# Mutating a nanobody against a putative DNA-binding transcriptional regulator

The nanobody covers a largely helical surface, bordered by loops and short strands, on a putative DNA-binding transcriptional regulator from Enterobacteriaceae. The structures and binding effects described here all come from prediction rather than measurement.

Target sequence: MGWQTRMLELRDKQLIGTNHYHQIRSTLFMMMEWDAEIRERIGVLNYIQQRTGISRSVIAEVLSALRKREYIQMNKGKLVSVTRLPDDY

Starting nanobody: EVQLQASGGGFVQPGGSLRLSCAASGADFGNWDAGWFRQAPGKEREFVSAIENAGGSNHYYADSVKGRFTISRDNSKNTVYLQMNSLRAEDTATYYCAWLYEYEYDDFELYWGQGTQVTVSS

In silico complex, binder last:
């Protein structure tokens, strides 16, 4: 494997393995810009996974923790509201 | 009632190995995803590994454990395993298993087991 290929692999690994929470956070903020009618039809776990590729277990853990701390409200898997999101998980 | 029983923790020297188990009961777990998280004293809980059953057997690992830990499952026993090799002091934590159920209409619930302690020290 050539030196340039190794450098690209290191860059890719660094990008892929970091800031899962920040990717989830960014997606939640984007969803809050939608009309509520759209949010009521789209499952938040599914949408985040399709947008980010993060494992469903990590997404579920983050969403559950945010909901328990009342940073977000969800109803039947749909995003209702975001009061605030912490900068770091 | 869904119940999860994690076991297999213990005391081990650096470089050693342990295998954790998490047996699930009280539901049909055929399409559930499962994973492991850990929490050291004074630190936030962190992701360790997950195995997804939806449409395939996707395996996920935190960067800190890749190449050392292996997740697997035995659906006939409703059990997920975490084989931990080349253990280091920083792997010391309480390890929690979790099983993810997804309802119709995009709802979900994450169920947690009791923690099992892993201590890696000389």
């Amino acid at each position: 494997m050539g030196w340039q290929t190794r450098m690209l692999e290191l860059r890719d690994k660094q990008l892929i393995g970091t800031n899962h929470y920040h990717q989830i956070r960014s997606t939640l903020f984007m969803m809050m810009e939608w009309d509520a009618e759209i949010r009521e039809r789209i499952g938040v776990l599914n949408y985040i996974q399709q947008r980010t590729g993060i494992s469903r277990s990590v997404i579920a853990e983050v969403l559950s923790a945010l909901r328990k701390r009342e940073y977000i409200q969800m109803n039947k898997g749909k995003l209702v509201s975001v009061t605030r999101l912490p900068d770091d998980y | 009632e869904v119940q999860l029983q994690a076991s297999g923790g213990g005391f081990v020297q650096p470089g050693g190995s342990l295998r954790l188990s998490c047996a699930a009961s009280g539901a049909d777990f055929g399409n559930w995803d499962a994973g492991w998280f850990r929490q050291a004293p004074g630190k936030e809980r962190e992701f360790v590994s997950a195995i997804e059953n939806a449409g395939g057997s996707n395996h996920y690992y935190a960067d800190s454990v890749k190449g050392r830990f292996t997740i697997s499952r035995d659906n006939s026993k409703n059990t997920v395993y975490l084989q931990m090799n080349s253990l280091r002091a920083e792997d010391t934590a309480t390890y929690y298993c979790a099983w993810l159920y997804e309802y119709e209409y995009d709802d979900f619930e994450l169920y947690w087991g009791q923690g099992t302690q892993v201590t890696v020290s000389s």

Numbering is sequential along each chain and follows no antibody scheme. Each round mutates the parent sequence, the best design up to that point.

## Round 1: Asn53→Gly

Q: What does removing this CDR2 side chain do?

A: The variant is a better predicted binder and becomes the parent sequence. Neither residue holds a steady target contact, and the binder's Glu52 loses its packing on target Arg56 and its hydrogen bond to that residue's backbone. The contacts do not explain the gain.

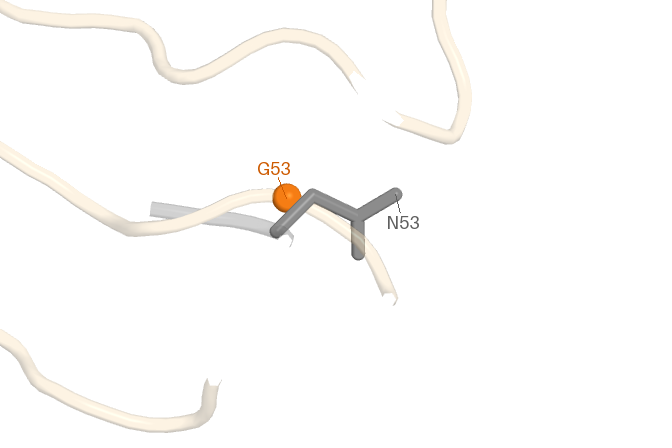
Asn53→Gly, with no target residue near enough to draw; close-ups show old side chains in gray, new ones in orange and target residues in blue. Throughout, dashed lines are the polar contacts of just the one model drawn; the description keeps to bonds found in a majority of the models.

## Round 2: Leu110→Tyr

Q: How does an aromatic ring fare at this CDR3 position?

A: It is far inferior by the score. Leucine packs against target Ala60 and Glu61, whereas the variant cannot be placed reliably. The ring may be too bulky to lie against this helix.

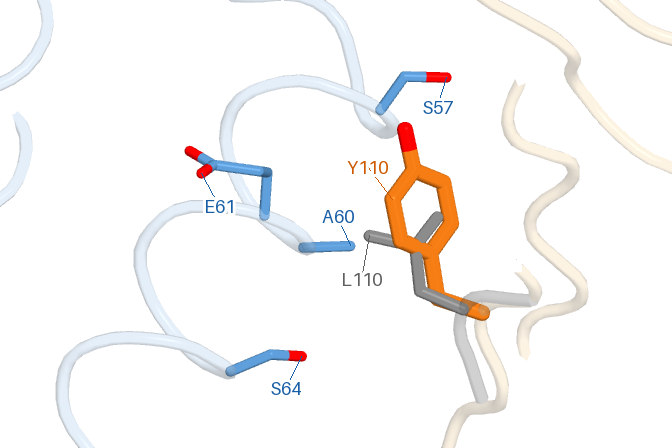
Leu110→Tyr, overlaid on the parent's pose, with target Ser57, Ala60, Glu61 and Ser64.

## Round 3: Glu102→Ile/Tyr105→Glu

Q: What follows when CDR3 loses one acid and gains another?

A: The pair is superior by the score, and both mutations are kept. Glu102 touches target Leu45 and forms a salt bridge with Arg56; isoleucine instead packs on that arginine. Position 105 retains its hydrogen bond to target Lys78, which uses the binder's backbone.

The binder's Asp107 gains packing on target Gly77, while its Asp106 loses a hydrogen bond to target Asn46 and its Phe108 leaves target Met74. Neither mutation can be credited alone.

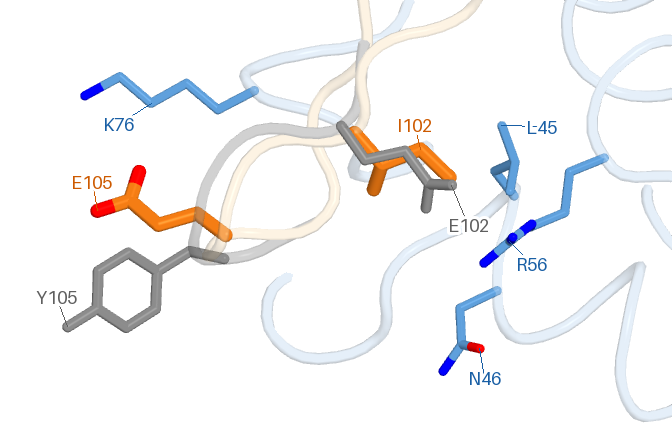
Glu102→Ile/Tyr105→Glu with target Leu45, Asn46, Arg56 and Lys76.

## Round 4: Asp107→Arg/Phe108→Thr

Q: What comes of reversing a charge and removing a ring in CDR3?

A: A far poorer predicted binder results. Asp107 rests on target Lys76 and Gly77, and Phe108 on the nonpolar Leu45, Ala60 and Leu63. The variant sits differently, with no steady partner for arginine and with threonine on target Gln4. Charge repulsion, lost hydrophobic packing or both could be responsible.

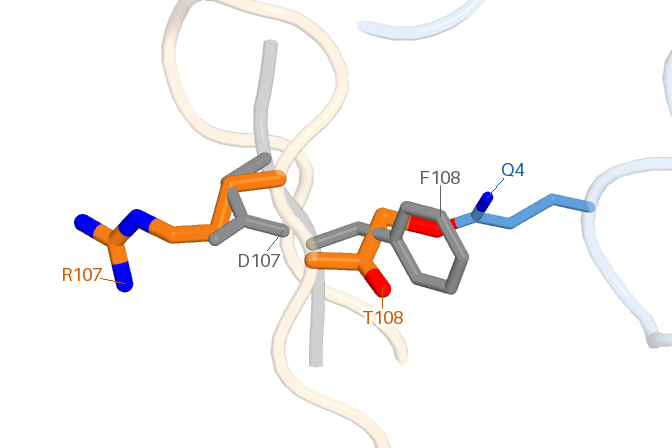
Asp107→Arg/Phe108→Thr, with the old binder overlaid on the new pose, beside target Gln4.

## Round 5: Leu110→Arg

Q: How does a positive charge fare beside target Glu61?

A: By the score, it is inferior. Arginine keeps leucine's packing on target Ala60 and Glu61 and adds a salt bridge to Glu61, while the binder's Glu52 gains a hydrogen bond to target Gln49. These additions may not repay the cost of partly burying a charge.

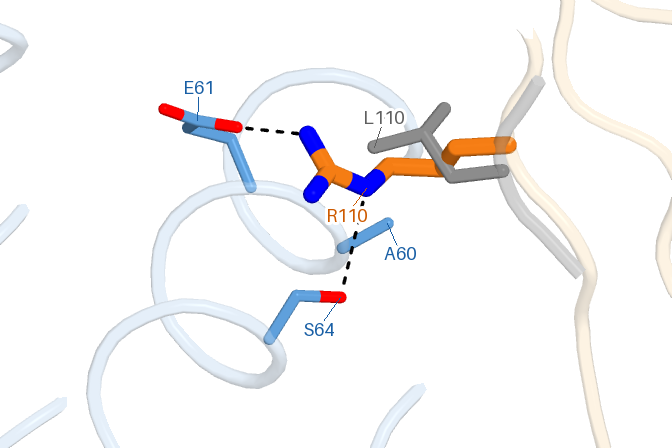
Leu110→Arg with target Ala60, Glu61 and Ser64.

## Round 6: Leu100→Gly/Phe108→Leu

Q: What happens when two hydrophobic CDR3 residues shrink?

A: The design is a far poorer predicted binder. In the parent sequence, Leu100 covers target Arg56 and Ala60, and Phe108 covers Leu45, Ala60 and Leu63. The variant has no dependable pose, plausibly because too much nonpolar surface is gone, though the two effects cannot be separated.

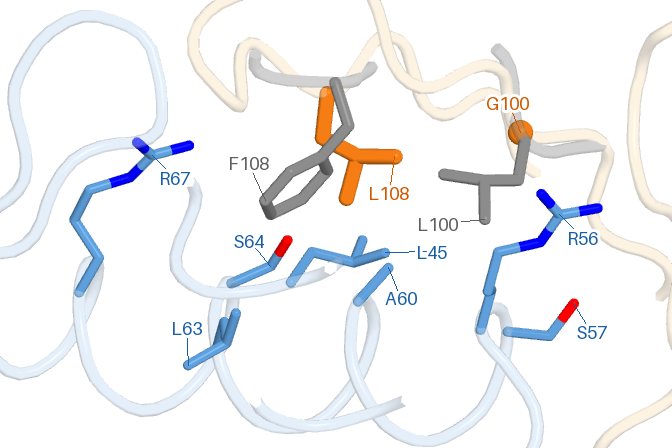
Leu100→Gly/Phe108→Leu, overlaid on the parent's pose, with target residues including Leu45, Arg56, Ala60 and Leu63.

## Round 7: Leu110→Asn

Q: What does a polar residue of similar size do here?

A: Asparagine is far inferior by the score. Leucine's packing gives way to glancing contact with target Ala60, Glu61 and Ser64. Taken with tyrosine and arginine, this suggests a preference for a nonpolar side chain of moderate size.

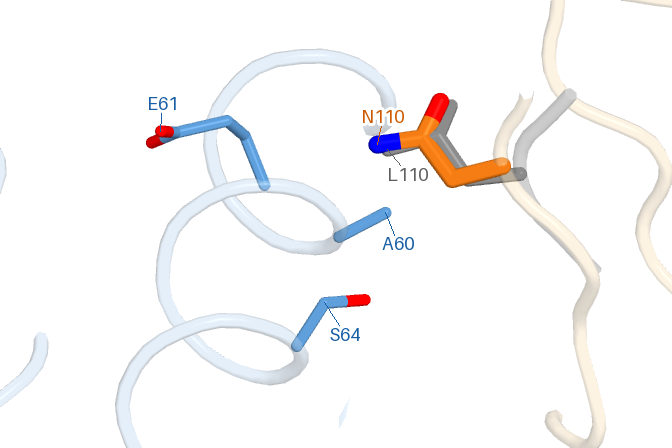
Leu110→Asn with target Ala60, Glu61 and Ser64.

## Round 8: Leu100→Phe/Leu110→Ile

Q: How do other hydrophobic shapes compare with these two leucines?

A: Together they make a far poorer predicted binder. Position 100 keeps target Ala60 but trades Arg56 for Ser57, and position 110 keeps Ala60 but loses Glu61. Hydrophobicity alone seems insufficient at one or both sites.

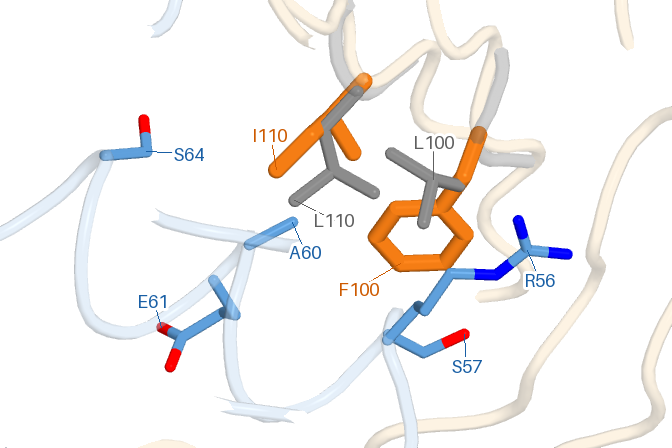
Leu100→Phe/Leu110→Ile with target Arg56, Ser57, Ala60, Glu61 and Ser64.

## Round 9: Leu100→Ile

Q: What is the effect of moving just one methyl branch?

A: The isomer is far inferior by the score. Like phenylalanine, it packs on target Ser57 and Ala60 rather than Arg56 and Ala60. The binder's Leu110 also loses Ala60. Branching next to the backbone probably disturbs how the two residues share the helix.

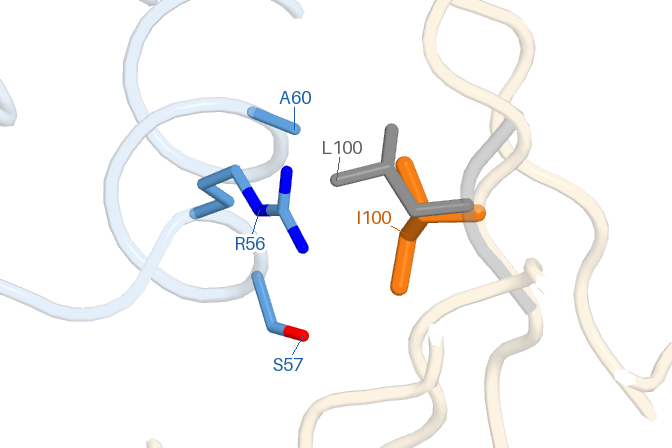
Leu100→Ile with target Arg56, Ser57 and Ala60.

## Round 10: Gly35→Ser

Q: What does adding a small side chain to CDR1 do?

A: It yields a better predicted binder, which becomes the parent sequence. Glycine has no steady target contact, and serine just brushes target Ser57. It may fill a small gap or steady the backbone, since so light a contact explains little.

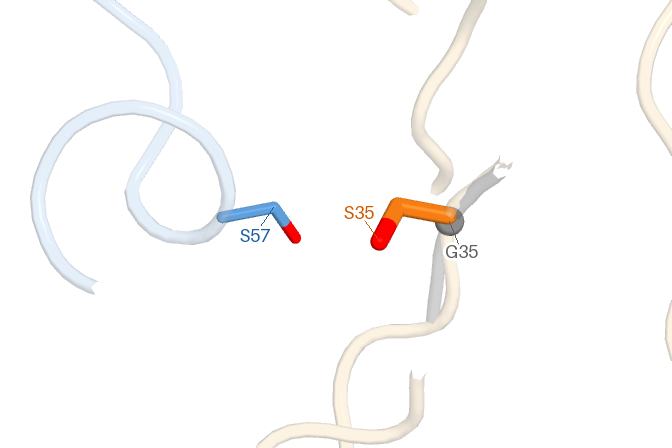
Gly35→Ser with target Ser57.

## Round 11: Asn58→Arg

Q: How does a long, charged residue fare at this CDR2 position?

A: The two designs are about level by the score, so the parent sequence stays. Neither side chain engages the target steadily, which fits the lack of effect.

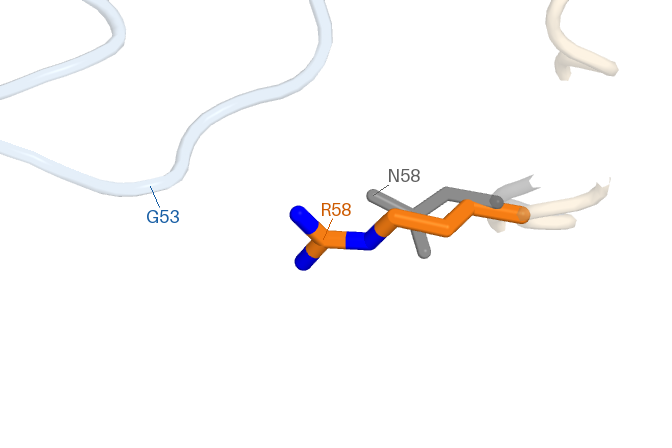
Asn58→Arg with target Gly53.

## Round 12: Asp33→Gln

Q: What happens when this CDR1 acid becomes a longer amide?

A: The variant is a far poorer predicted binder. In the current parent sequence, Asp33 forms a salt bridge with target Arg56. Neutral glutamine only grazes Arg56 and Ser57, so the missing charge pair is a likely cause.

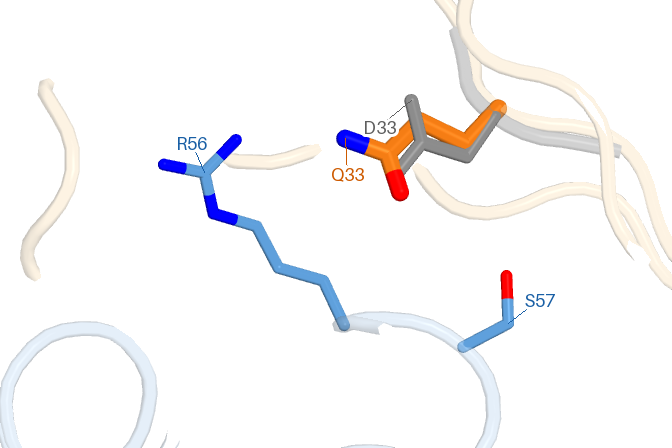
Asp33→Gln with target Arg56 and Ser57.

## Round 13: Leu100→Tyr/Ile102→Leu

Q: What follows from changing two CDR3 residues beside target Arg56?

A: This combination is far inferior by the score. Leu100 packs on target Arg56 and Ala60, and Ile102 on Arg56, but the variant's position is too uncertain to assign contacts. Earlier results at position 100 cast suspicion on tyrosine, though this round does not isolate it.

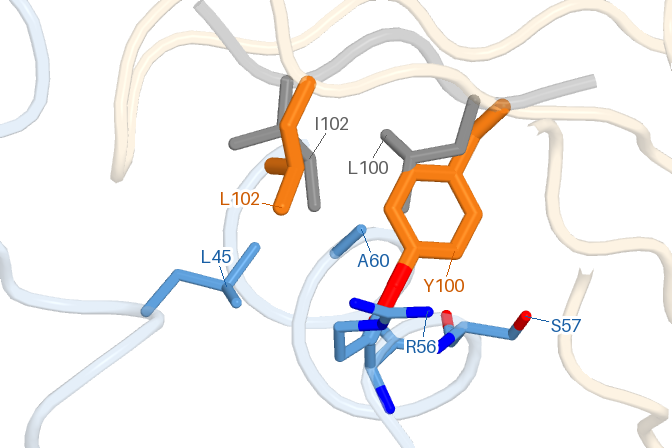
Leu100→Tyr/Ile102→Leu with target Leu45, Arg56, Ser57 and Ala60.

## Round 14: Asp33→Asn

Q: What if position 33 keeps its shape but loses its charge?

A: It is a poorer predicted binder, by less than with glutamine. The salt bridge again gives way to faint contact with target Arg56 and Ser57, although the binder's Ile102 gains packing on target Leu45. Both amides point to the value of the charge, and glutamine's length may cost extra.

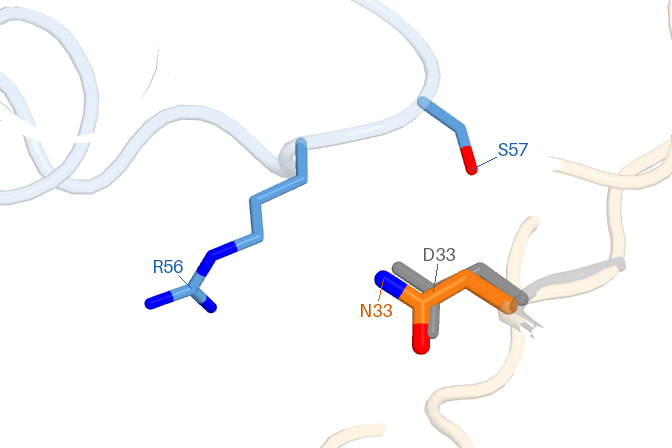
Asp33→Asn with target Arg56 and Ser57.

## Round 15: Asn31→Asp/Ser35→Gly

Q: What comes of adding an acid to CDR1 while restoring its glycine?

A: The result is inferior by the score. Position 31 has no steady target contact in either form, and position 35 loses its light touch on target Ser57. This agrees with round 10, though the effect of Asp31 alone is unknown.

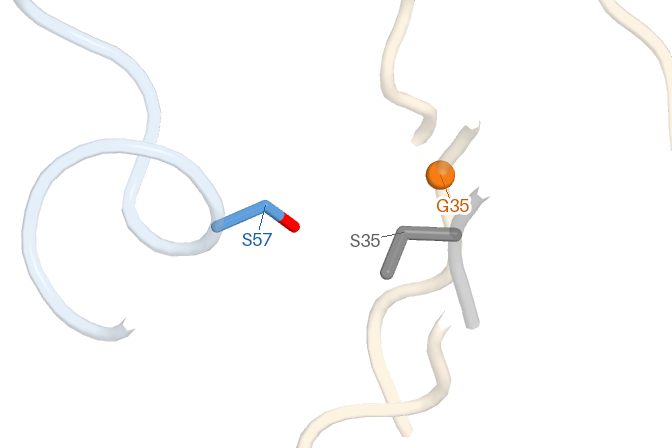
The Ser35→Gly mutation with target Ser57.

## Round 16: Ala50→Met

Q: What does a longer side chain do at this CDR2 position?

A: Methionine makes a far poorer predicted binder. Alanine only skims target Ser55 and Ser57, while methionine packs on both and on Arg56. The binder also gains a Ser35 hydrogen bond and Phe37 packing with target Ser57, plus a Glu52 salt bridge with target Arg56. The added contacts do not explain the loss; crowding is one possibility.

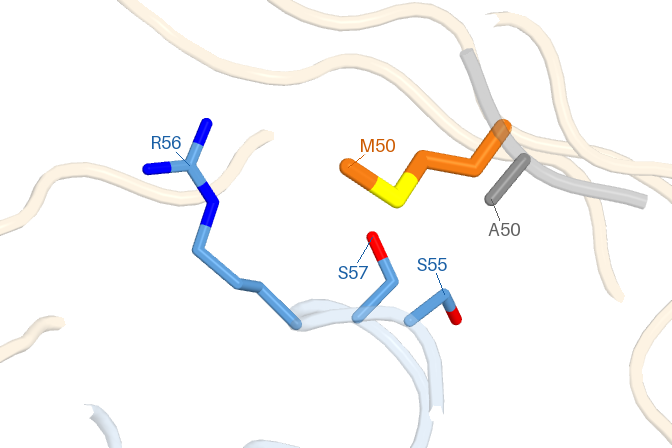
Ala50→Met with target Ser55, Arg56 and Ser57.

## Round 17: Glu52→Tyr

Q: How does a ring compare with this CDR2 acid?

A: By the score, tyrosine is far inferior. Glutamate lies at the fringe of target Gln49 and Arg56. Tyrosine packs on Arg56 and hydrogen-bonds to its backbone, and the binder's Glu44 gains packing on target Tyr89. Losing a negative charge near the arginine might outweigh these gains, but the contacts leave the cause open.

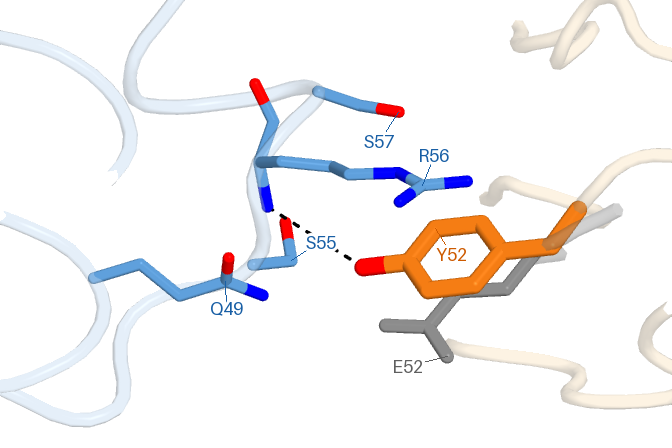
Glu52→Tyr with target Gln49, Ser55, Arg56 and Ser57.

## Round 18: Ile102→Leu

Q: What does this mutation do on its own?

A: It is a comparable predicted binder and is not adopted. Leucine keeps the packing on target Arg56 and adds Leu45, while the binder's Phe108 regains target Met74. This tolerance points to Tyr100 as the main problem in round 13.

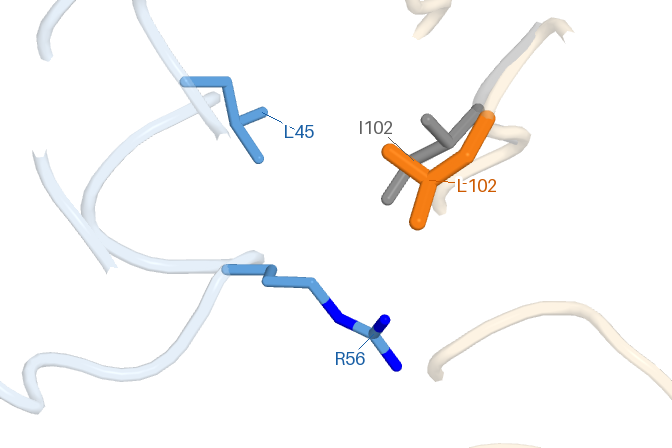
Ile102→Leu with target Leu45 and Arg56.

## The resulting design

The best design overall comes from round 10 and carries Gly35→Ser/Asn53→Gly/Glu102→Ile/Tyr105→Glu. It is a far better predicted binder than the starting nanobody, and its interface is modelled with confidence.

Final sequence: EVQLQASGGGFVQPGGSLRLSCAASGADFGNWDASWFRQAPGKEREFVSAIEGAGGSNHYYADSVKGRFTISRDNSKNTVYLQMNSLRAEDTATYYCAWLYIYEEDDFELYWGQGTQVTVSS

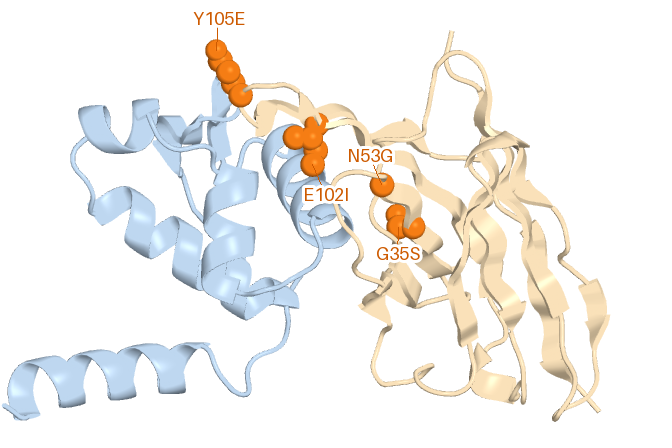
The final complex, with the target in pale blue, the binder in pale orange and side chains that differ from the start as orange spheres.

## What this target wants from a binder

The predictions favor closely fitted hydrophobic CDR3 residues: Leu100 on target Arg56 and Ala60, Leu110 on Ala60 and Glu61, and Phe108 on Leu45, Ala60 and Leu63, although Phe108 is only ever changed in pairs. They also favor an acid at binder position 33 to pair with target Arg56, and isoleucine or leucine at 102 to pack against it. Small residues suit the binder at Ser35, Ala50 and Gly53.

Other contacts are present but not tested individually. The binder's residues 105 to 107 meet target Gly43, Asn46 and Lys76 to Lys78. In the framework, Phe37, Arg45 and Trp112 surround target Glu61, with Arg45 forming a salt bridge, while Phe47 and Tyr60 rest on target Val58 and Ser55.

The predictions argue against replacing Leu100 or Leu110, neutralizing Asp33, or putting methionine at 50 or tyrosine at 52. Extra contacts alone do not make a better predicted binder on this surface.